# Mutations in a nanobody against a Dorea GntR-family regulator

## The starting design

The starting design is a 121-residue nanobody that sits across a largely helical surface of a GntR-family bacterial regulatory protein from Dorea. The target sequence may represent one domain of that protein.

Target: MDYKEWAFHDVSPVYLQLYEKLTHSILNGQLCPCEDIPPIQQMAAMLKISSSTVVRAYQLVNQQKLIVRSNRQRYKVTPDVLFIQQKRNEVGKTLRFTYIHQMLELEYTKEEILAFINEY

Starting nanobody: QVQLQESGGGVVGPGGSLRLACAFSGRIPDGFSIAWFRQTPGEERDFVAAIGLSDDITSYGDFVEGRFTITRDNAKNTVNLQMNFLKPEDTADYYCAAALWFLFGSGALYWGQGTQVTVSS

Modelled complex:
Amino acid sequence: MDYKEWAFHDVSPVYLQLYEKLTHSILNGQLCPCEDIPPIQQMAAMLKISSSTVVRAYQLVNQQKLIVRSNRQRYKVTPDVLFIQQKRNEVGKTLRFTYIHQMLELEYTKEEILAFINEY
Amino acid sequence: QVQLQESGGGVVGPGGSLRLACAFSGRIPDGFSIAWFRQTPGEERDFVAAIGLSDDITSYGDFVEGRFTITRDNAKNTVNLQMNFLKPEDTADYYCAAALWFLFGSGALYWGQGTQVTVSS
């Protein structure tokens, strides 16, 4: 991972954006199971954000069970490969729902939605 | 359509308790959480708590400090936020949302109208 390339906007709290970036990186496999997550102060320095922002994001990813403590000061990606795959599949189904729901609100028919997907 | 309605807001003294409820209807997929956010005038809306609809995984904002508990009542299609040891800085409008658990900052699709919580000395 090249964390220094991560950028943040001012539309939502930075710690929630960091949470979203970490979550996506775990689900897409860029951060591997059991891989160490950078220490809080190192991550803060790389991203040029406060260490309190990093603490808040890490706690949220941990509460979602995607990272676990390896010791009192370090986190790692969960070793639970099946959990990661389950959550990734859940994300896919949820994004499908969101797409279909919005297309139906634009008055697309089921047949038209399937055609859009098939053309991709 | 998904509908969300908050209740239970009010005025309470410091150290007091309130119980917020979010009643929801309509079909909400498993990858959503029911989440609470709060906002004070001039501030960004911030994350308070969430509970996942598929697995009951709970998450809390760091300012909660163990004072709030989110629970789900499937029989009533409600999610409750028990708020204890309230402080003046907890004063805000509290919103219930159906949010994508992996996008709490950007992925709320359905919002309630909000309920005011005021903690006054």
């Amino acid at each position: 991972m090249d964390y220094k390339e991560w950028a943040f906007h001012d539309v939502s709290p930075v710690y929630l954006q960091l949470y979203e970036k970490l979550t996506h990186s775990i689900l897409n496999g860029q951060l591997c199971p059991c891989e160490d997550i950078p220490p809080i102060q190192q991550m803060a320095a790389m991203l040029k954000i406060s260490s309190s922002t990093v603490v808040r994001a890490y706690q949220l990813v941990n509460q979602q069970k995607l990272i676990v403590r390896s010791n009192r000061q370090r986190y790692k990606v969960t070793p639970d490969v099946l959990f990661i795959q389950q959550k990734r599949n859940e994300v896919g189904k949820t994004l499908r729902f969101t797409y279909i729901h919005q297309m139906l609100e634009l008055e697309y028919t089921k047949e038209e939605i399937l055609a859009f997907i098939n053309e991709y | 359509q998904v509908q969300l309605q908050e209740s239970g807001g009010g005025v309470v003294g410091p150290g007091g308790s309130l119980r917020l409820a979010c009643a929801f209807s309509g079909r909400i997929p498993d990858g959503f959480s029911i989440a609470w956010f709060r906002q004070t005038p001039g501030e960004e809306r911030d994350f308070v708590a969430a509970i996942g609809l598929s697995d009951d995984i709970t998450s809390y904002g760091d300012f909660v400090e163990g004072r709030f508990t989110i629970t789900r009542d499937n029989a009533k299609n409600t999610v409750n936020l028990q708020m204890n040891f309230l402080k003046p800085e907890d004063t805000a409008d509290y919103y219930c949302a159906a949010a994508l658990w992996f996008l709490f900052g950007s992925g709320a699709l359905y919002w309630g109208q909000g309920t005011q919580v005021t903690v006054s000395s």

Numbering is sequential along each chain, with no antibody scheme applied. All structures and changes in binding come from a computer model that rates predicted interfaces, and none is measured.

In CDR3, Trp101 lies among the target's Thr23, Leu27, Gln64, Leu66, Lys87 and Val91, with Phe102 nearby on the target's Val91 and Leu95. CDR1 covers the target's Thr94 and Phe97, CDR2 meets its Gln64, Lys87 and Glu90, and the framework reaches its Tyr15, Leu16 and Arg56. Each trial mutates the working design, the best nanobody so far, and is compared with it.

## Trial 1: Gly31Leu

Gly31, in CDR1, makes a backbone hydrogen bond to the target's Thr94. With leucine here, computed binding goes down sharply. The model cannot place the mutant with confidence, so its contacts are uncertain, but a bulky side chain may not fit where the backbone runs so close to the target.

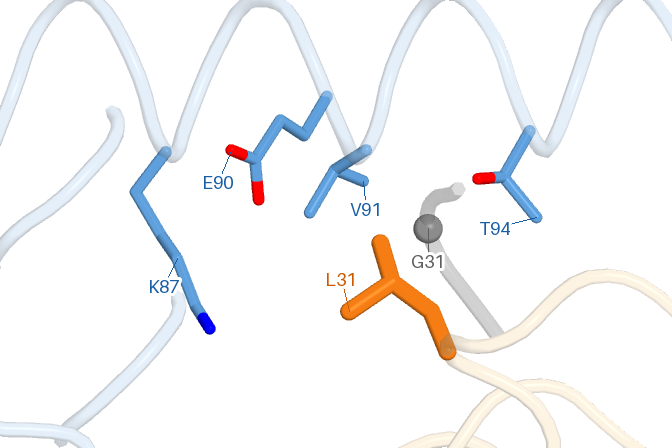
Gly31Leu beside Lys87, Glu90, Val91 and Thr94, with the old residue in gray, the new in orange and the target's residues in blue. The close-ups each come from a single predicted structure, whose polar contacts are dashed; the discussion ignores those that don't recur across predictions.

## Trial 2: Tyr110His

Tyr110, in CDR3, hydrogen bonds to the target's His101. The histidine variant scores below the working design. His110 finds no lasting partner, probably because its shorter ring lacks the reach of the tyrosine hydroxyl. The rest of the loop also shifts, and Trp101 and Gly105 lose hydrogen bonds to the target's Glu90 and Glu20, respectively.

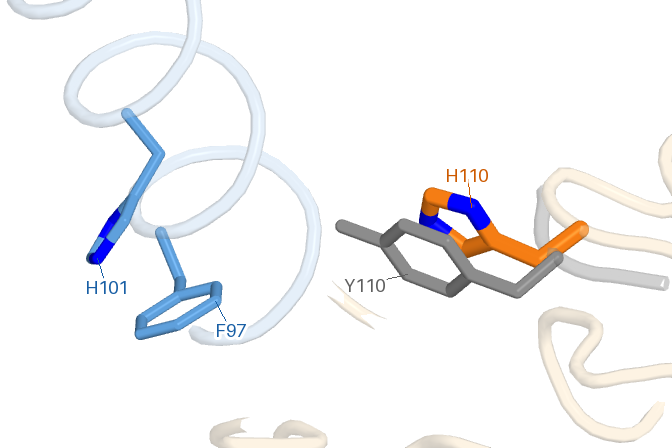
Tyr110His with the target's Phe97 and His101.

## Trial 3: Ile57Ser

Ile57, in CDR2, rests against the target's Gln64, Lys65 and Phe83. Serine brings a large drop in computed binding and keeps none of these contacts. Isoleucine likely supplies a well-fitted nonpolar surface against the ring and the carbon stems of these residues, which a small polar side chain cannot replace.

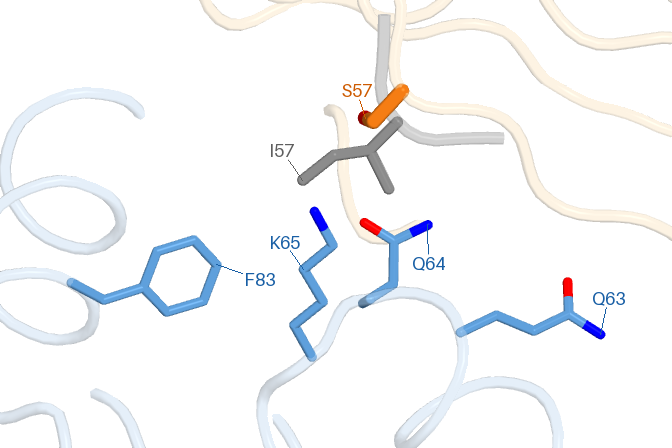
Ile57Ser with the target's Gln63, Gln64, Lys65 and Phe83.

## Trial 4: Asp30Pro

Asp30, in CDR1, only grazes the target's Glu90. The proline variant scores above the working design and takes its place.

Pro30 itself merely brushes the target's Glu90 and Thr94. Elsewhere, Phe102 gains packing on the target's Tyr19 and Thr23, and Phe47 gains a backbone hydrogen bond to its Tyr15, while a few peripheral contacts lapse. The benefit may come from stiffening CDR1 or from removing a negative charge near a target glutamate.

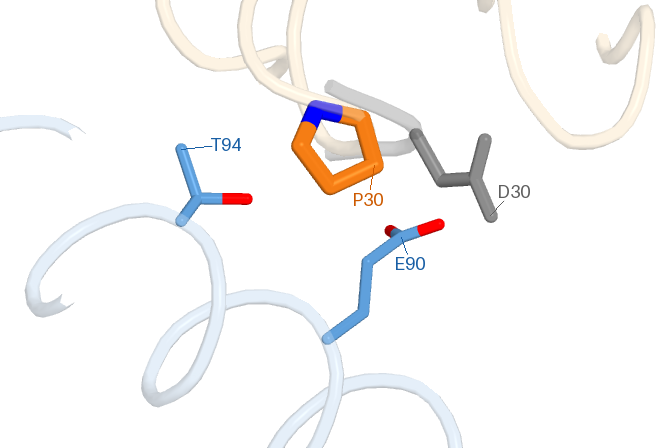
Asp30Pro with the target's Glu90 and Thr94.

## Trial 5: Thr58Leu + Leu100Pro + Gly105Ser

Thr58, in CDR2, makes marginal contact with the target's Gln63. In CDR3, Leu100 packs on the target's Val91 and Thr94, and the Gly105 backbone hydrogen bonds to its Ser12 and Glu20. Computed binding goes up, and all three mutations join Pro30 in the working design.

Leu58 remains marginal, and Pro100 keeps only the Thr94 contact. Ser105 gives up the bond to Ser12 but retains the backbone bond to Glu20, adds a side-chain bond to it and packs on the target's Leu16. Gly31 loses its bond to Thr94. A second bond to the carboxylate and a stiffer CDR3 are both plausible benefits, but the trial does not separate the three mutations.

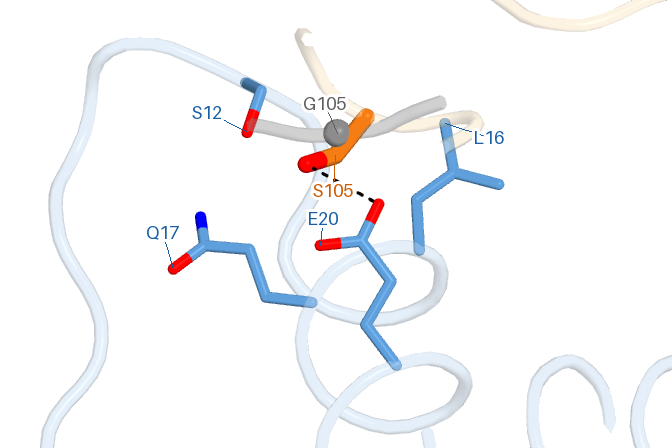
Gly105Ser with the target's Ser12, Leu16, Gln17 and Glu20.

## Trial 6: Pro29Asp + Leu103Ile + Tyr110Glu

Pro29, in CDR1, lies on the target's Phe97. In CDR3, Leu103 skims the target's Glu20, and Tyr110 both packs on and hydrogen bonds to its His101. This combination scores far below the working design, which is retained.

Asp29 stays on Phe97 and adds a hydrogen bond to the target's Thr94, and Ile103 packs on Glu20, but Glu110 loses hold of His101. That loss echoes trial 2 and may contribute, as may placing a charge against an aromatic ring.

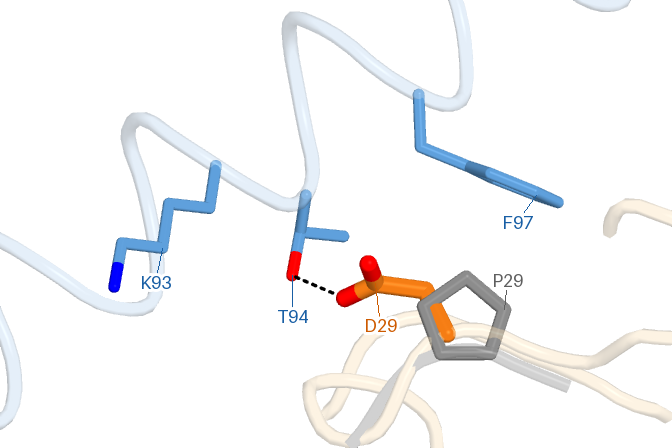
Pro29Asp with the target's Lys93, Thr94 and Phe97.

## Trial 7: Phe32Trp + Leu109Tyr + Tyr110Ser

Phe32, in CDR1, covers the target's Thr94 and Phe97, while Leu109 and Tyr110 continue along the same helix, on Phe97 and Thr98 and on His101, respectively. With all three replaced, computed binding goes down steeply.

Trp32 keeps only Thr94, and neither Tyr109 nor Ser110 makes a steady contact. The nanobody's Arg27 moves onto Phe97, apparently without compensating. The loss probably reflects thinner coverage of this helix, although each mutation's share is unknown.

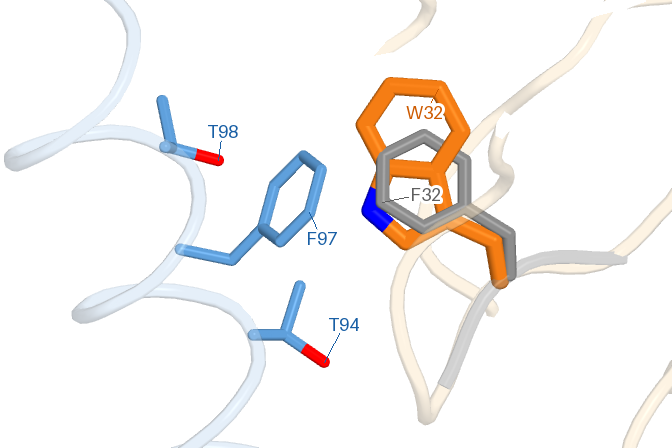
Phe32Trp with the target's Thr94, Phe97 and Thr98.

## Trial 8: Phe104Ile

Phe104, in CDR3, packs on the target's Tyr19 and makes a backbone hydrogen bond to its Glu20. Isoleucine scores well below the working design, a large loss. Ile104 preserves both interactions, so the contacts do not explain the result. A flat ring may simply suit this site better than a branched aliphatic chain.

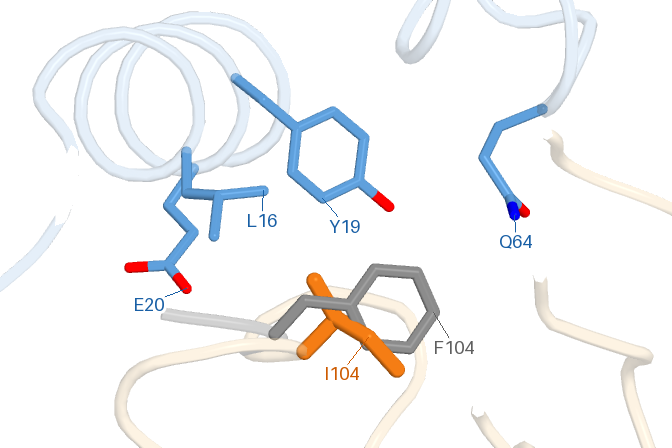
Phe104Ile with the target's Leu16, Tyr19, Glu20 and Gln64.

## Trial 9: Gly31Thr

In the working design, Gly31 now only brushes the target's Glu90 and Thr94. Threonine sends computed binding far down.

Thr31 packs on Glu90 and hydrogen bonds to Thr94, yet in CDR2 Ser54 loses its bond to Glu90 and Ile57 leaves the target's Lys65. A side chain here may wedge the neighboring loop out of position, costing more than its own contacts return.

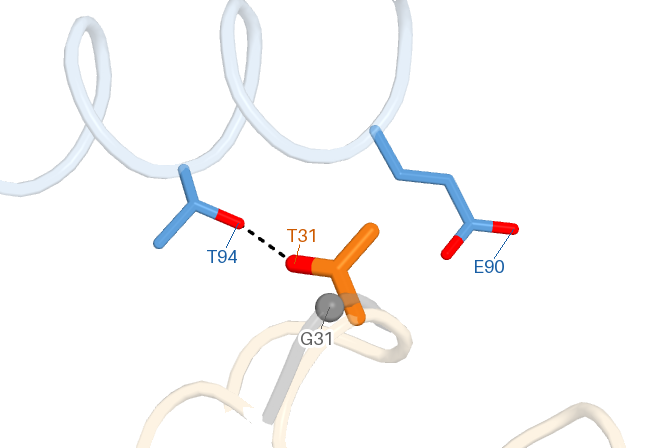
Gly31Thr with the target's Glu90 and Thr94.

## Trial 10: Ser54Glu

Ser54, in CDR2, hydrogen bonds to the target's Glu90. The glutamate variant scores below the working design. The bond gives way to two carboxylates in close proximity, and their repulsion is the likely cost, particularly as the nanobody's Asp55 already lies near Glu90.

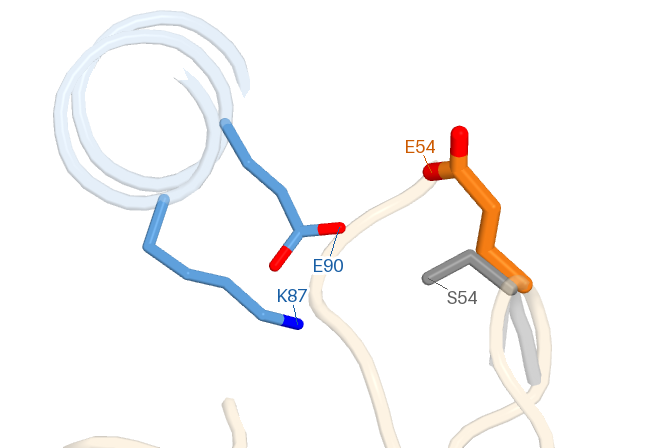
Ser54Glu with the target's Lys87 and Glu90.

## Trial 11: Pro30Asp + Pro100Leu + Ser105Pro

Pro30 grazes the target's Glu90, Pro100 packs on its Thr94, and Ser105 touches its Leu16 and bonds twice to its Glu20. Restoring the starting residues at 30 and 100 while placing proline at 105 takes computed binding down by a wide margin.

Asp30 has no steady contact, and Leu100 stays on Thr94. Pro105 touches only the target's Ser12, having neither a backbone NH nor a hydroxyl to offer Glu20. Trp101 also loses its bond to Glu90, and Phe102 leaves the target's Thr94 and Leu95. A dislodged CDR3 is a plausible cause, but the two reversions may also contribute.

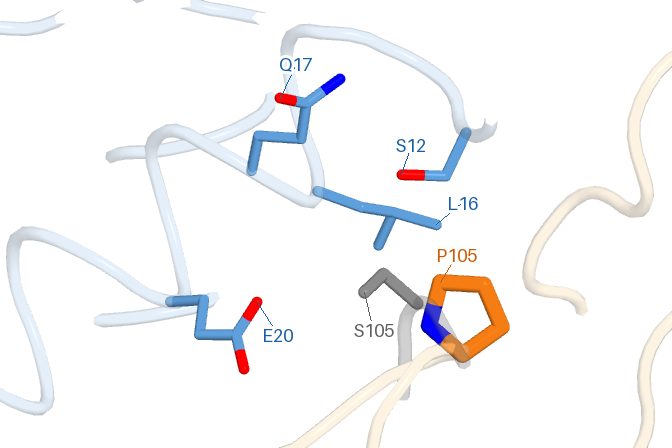
Ser105Pro with the target's Ser12, Leu16, Gln17 and Glu20.

## Trial 12: Asp55Gln

Asp55, in CDR2, forms a salt bridge with the target's Lys87 while lying close to its like-charged Glu90. With neutral glutamine, the design scores far below the working design.

Gln55 has no stable contact, and Ser54 and Ile57 release the target's Glu90 and Lys65, respectively. The salt bridge appears to anchor CDR2 and to outweigh any repulsion from Glu90.

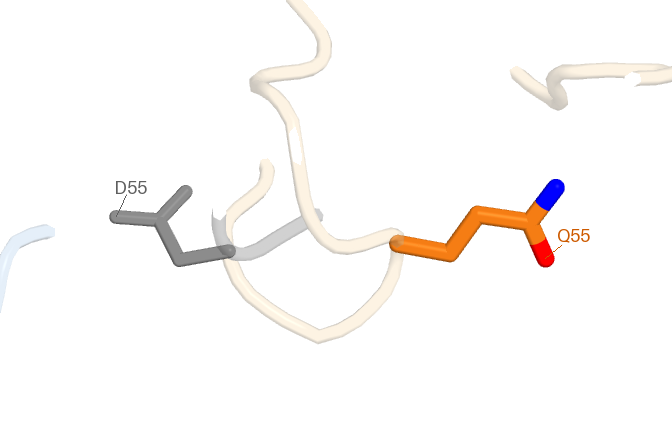
Asp55Gln with the previous nanobody overlaid on the new pose and no target residue near enough to be drawn.

## Trial 13: Gly31Leu + Phe102Tyr + Tyr110Leu

Gly31 lies just off the target's Glu90 and Thr94, Phe102 packs on its Val91, Thr94 and Leu95, and Tyr110 holds its His101. Computed binding goes down heavily for this set.

Leu31 presses on the target's Glu90 and Lys93, and Ser54 again loses its hydrogen bond. Tyr102 trades Leu95 for the target's His24, and Leu110 makes no lasting contact. Gly31Leu alone is costly in trial 1, so this result says little about tyrosine at 102.

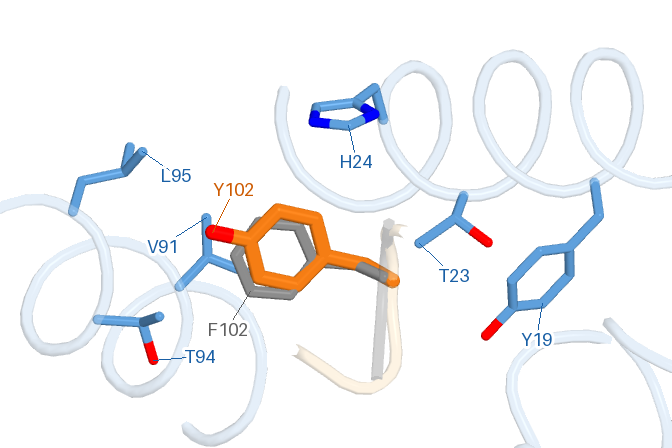
Phe102Tyr with the target's Tyr19, Thr23, His24, Val91, Thr94 and Leu95.

## Trial 14: Gly31His

Gly31 makes only light contact with the target's Glu90 and Thr94. Histidine here scores far below the working design.

His31 packs on the target's Glu90 and Lys93, while Ser54 loses its bond to Glu90 and Tyr110 its packing on the target's His101. Nonpolar, hydroxyl-bearing and aromatic replacements all fare alike, which suggests a need for space or for a backbone shape that glycine permits.

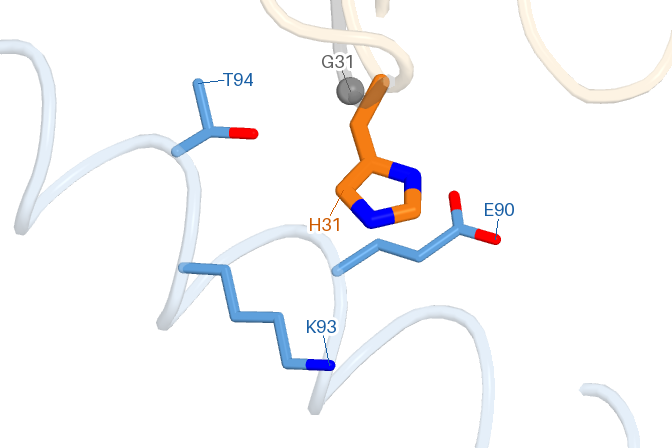
Gly31His with the target's Glu90, Lys93 and Thr94.

## Trial 15: Phe104Met

Phe104 sets its ring against the target's Tyr19 and bonds through its backbone to the target's Glu20. With methionine, computed binding goes down, though less than with isoleucine.

Met104 keeps the backbone bond but loses the Tyr19 packing. Since isoleucine keeps that packing and fares worse, touching Tyr19 is not sufficient. The site seems to prefer an aromatic ring, and may tolerate a flexible chain better than one branched next to the backbone.

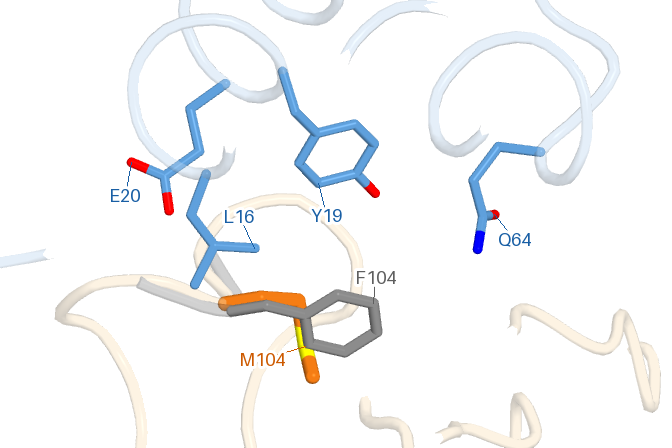
Phe104Met with the target's Leu16, Tyr19, Glu20 and Gln64.

## Trial 16: Ile57Tyr

Ile57 now packs on the target's Gln64 and Lys65. Tyrosine leaves the design scoring far below the working design.

Tyr57 packs on and hydrogen bonds to Gln64, but the Asp55 salt bridge, the Ser54 hydrogen bond and the packing of Phe32 on the target's Phe97 all disappear. The larger ring probably displaces CDR2. Together with the serine result, this points to a mid-sized nonpolar side chain at 57.

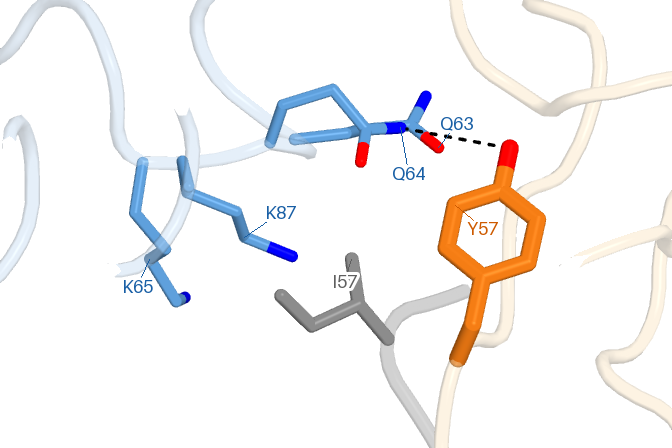
Ile57Tyr with the target's Gln63, Gln64, Lys65 and Lys87.

## The final design

The best design is that of trial 5, carrying Asp30Pro + Thr58Leu + Leu100Pro + Gly105Ser. It scores far above the starting design, and its interface is predicted with confidence.

Final nanobody: QVQLQESGGGVVGPGGSLRLACAFSGRIPPGFSIAWFRQTPGEERDFVAAIGLSDDILSYGDFVEGRFTITRDNAKNTVNLQMNFLKPEDTADYYCAAAPWFLFSSGALYWGQGTQVTVSS

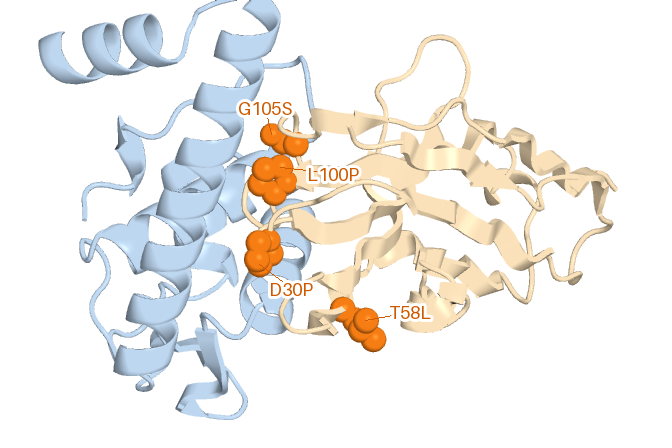
The final complex, with the target in pale blue, the nanobody in pale orange and the side chains that differ from the start as orange spheres.

## What the target wants from a binder

The predictions favor an aromatic CDR3 core, with Trp101 and Phe102 around the target's Val91 and Phe104 on its Tyr19. Ser105 bonds twice to the target's Glu20, although its benefit is seen only alongside Leu58 and Pro100. Pro29, Phe32, Leu109 and Tyr110 cover the target helix from Thr94 to His101, and no replacement tried at 110 keeps the His101 contact. Trp101 and the framework contacts, including the salt bridge from Asp62 to the target's Arg56, are never tested by mutation.

In CDR2, the predictions favor a small hydrogen-bond donor at 54 for the target's Glu90, a negative charge at 55 for its Lys87, and a mid-sized nonpolar residue at 57 against its Gln64 and Lys65. In CDR1, they favor proline over aspartate at 30 and glycine at 31.

They disfavor a side chain at 31, an added acid facing the target's Glu90, a neutral residue at 55 and an aliphatic one at 104. A new contact tends not to raise computed binding when it comes at the expense of the CDR2 bonds to the target's Lys87 and Glu90.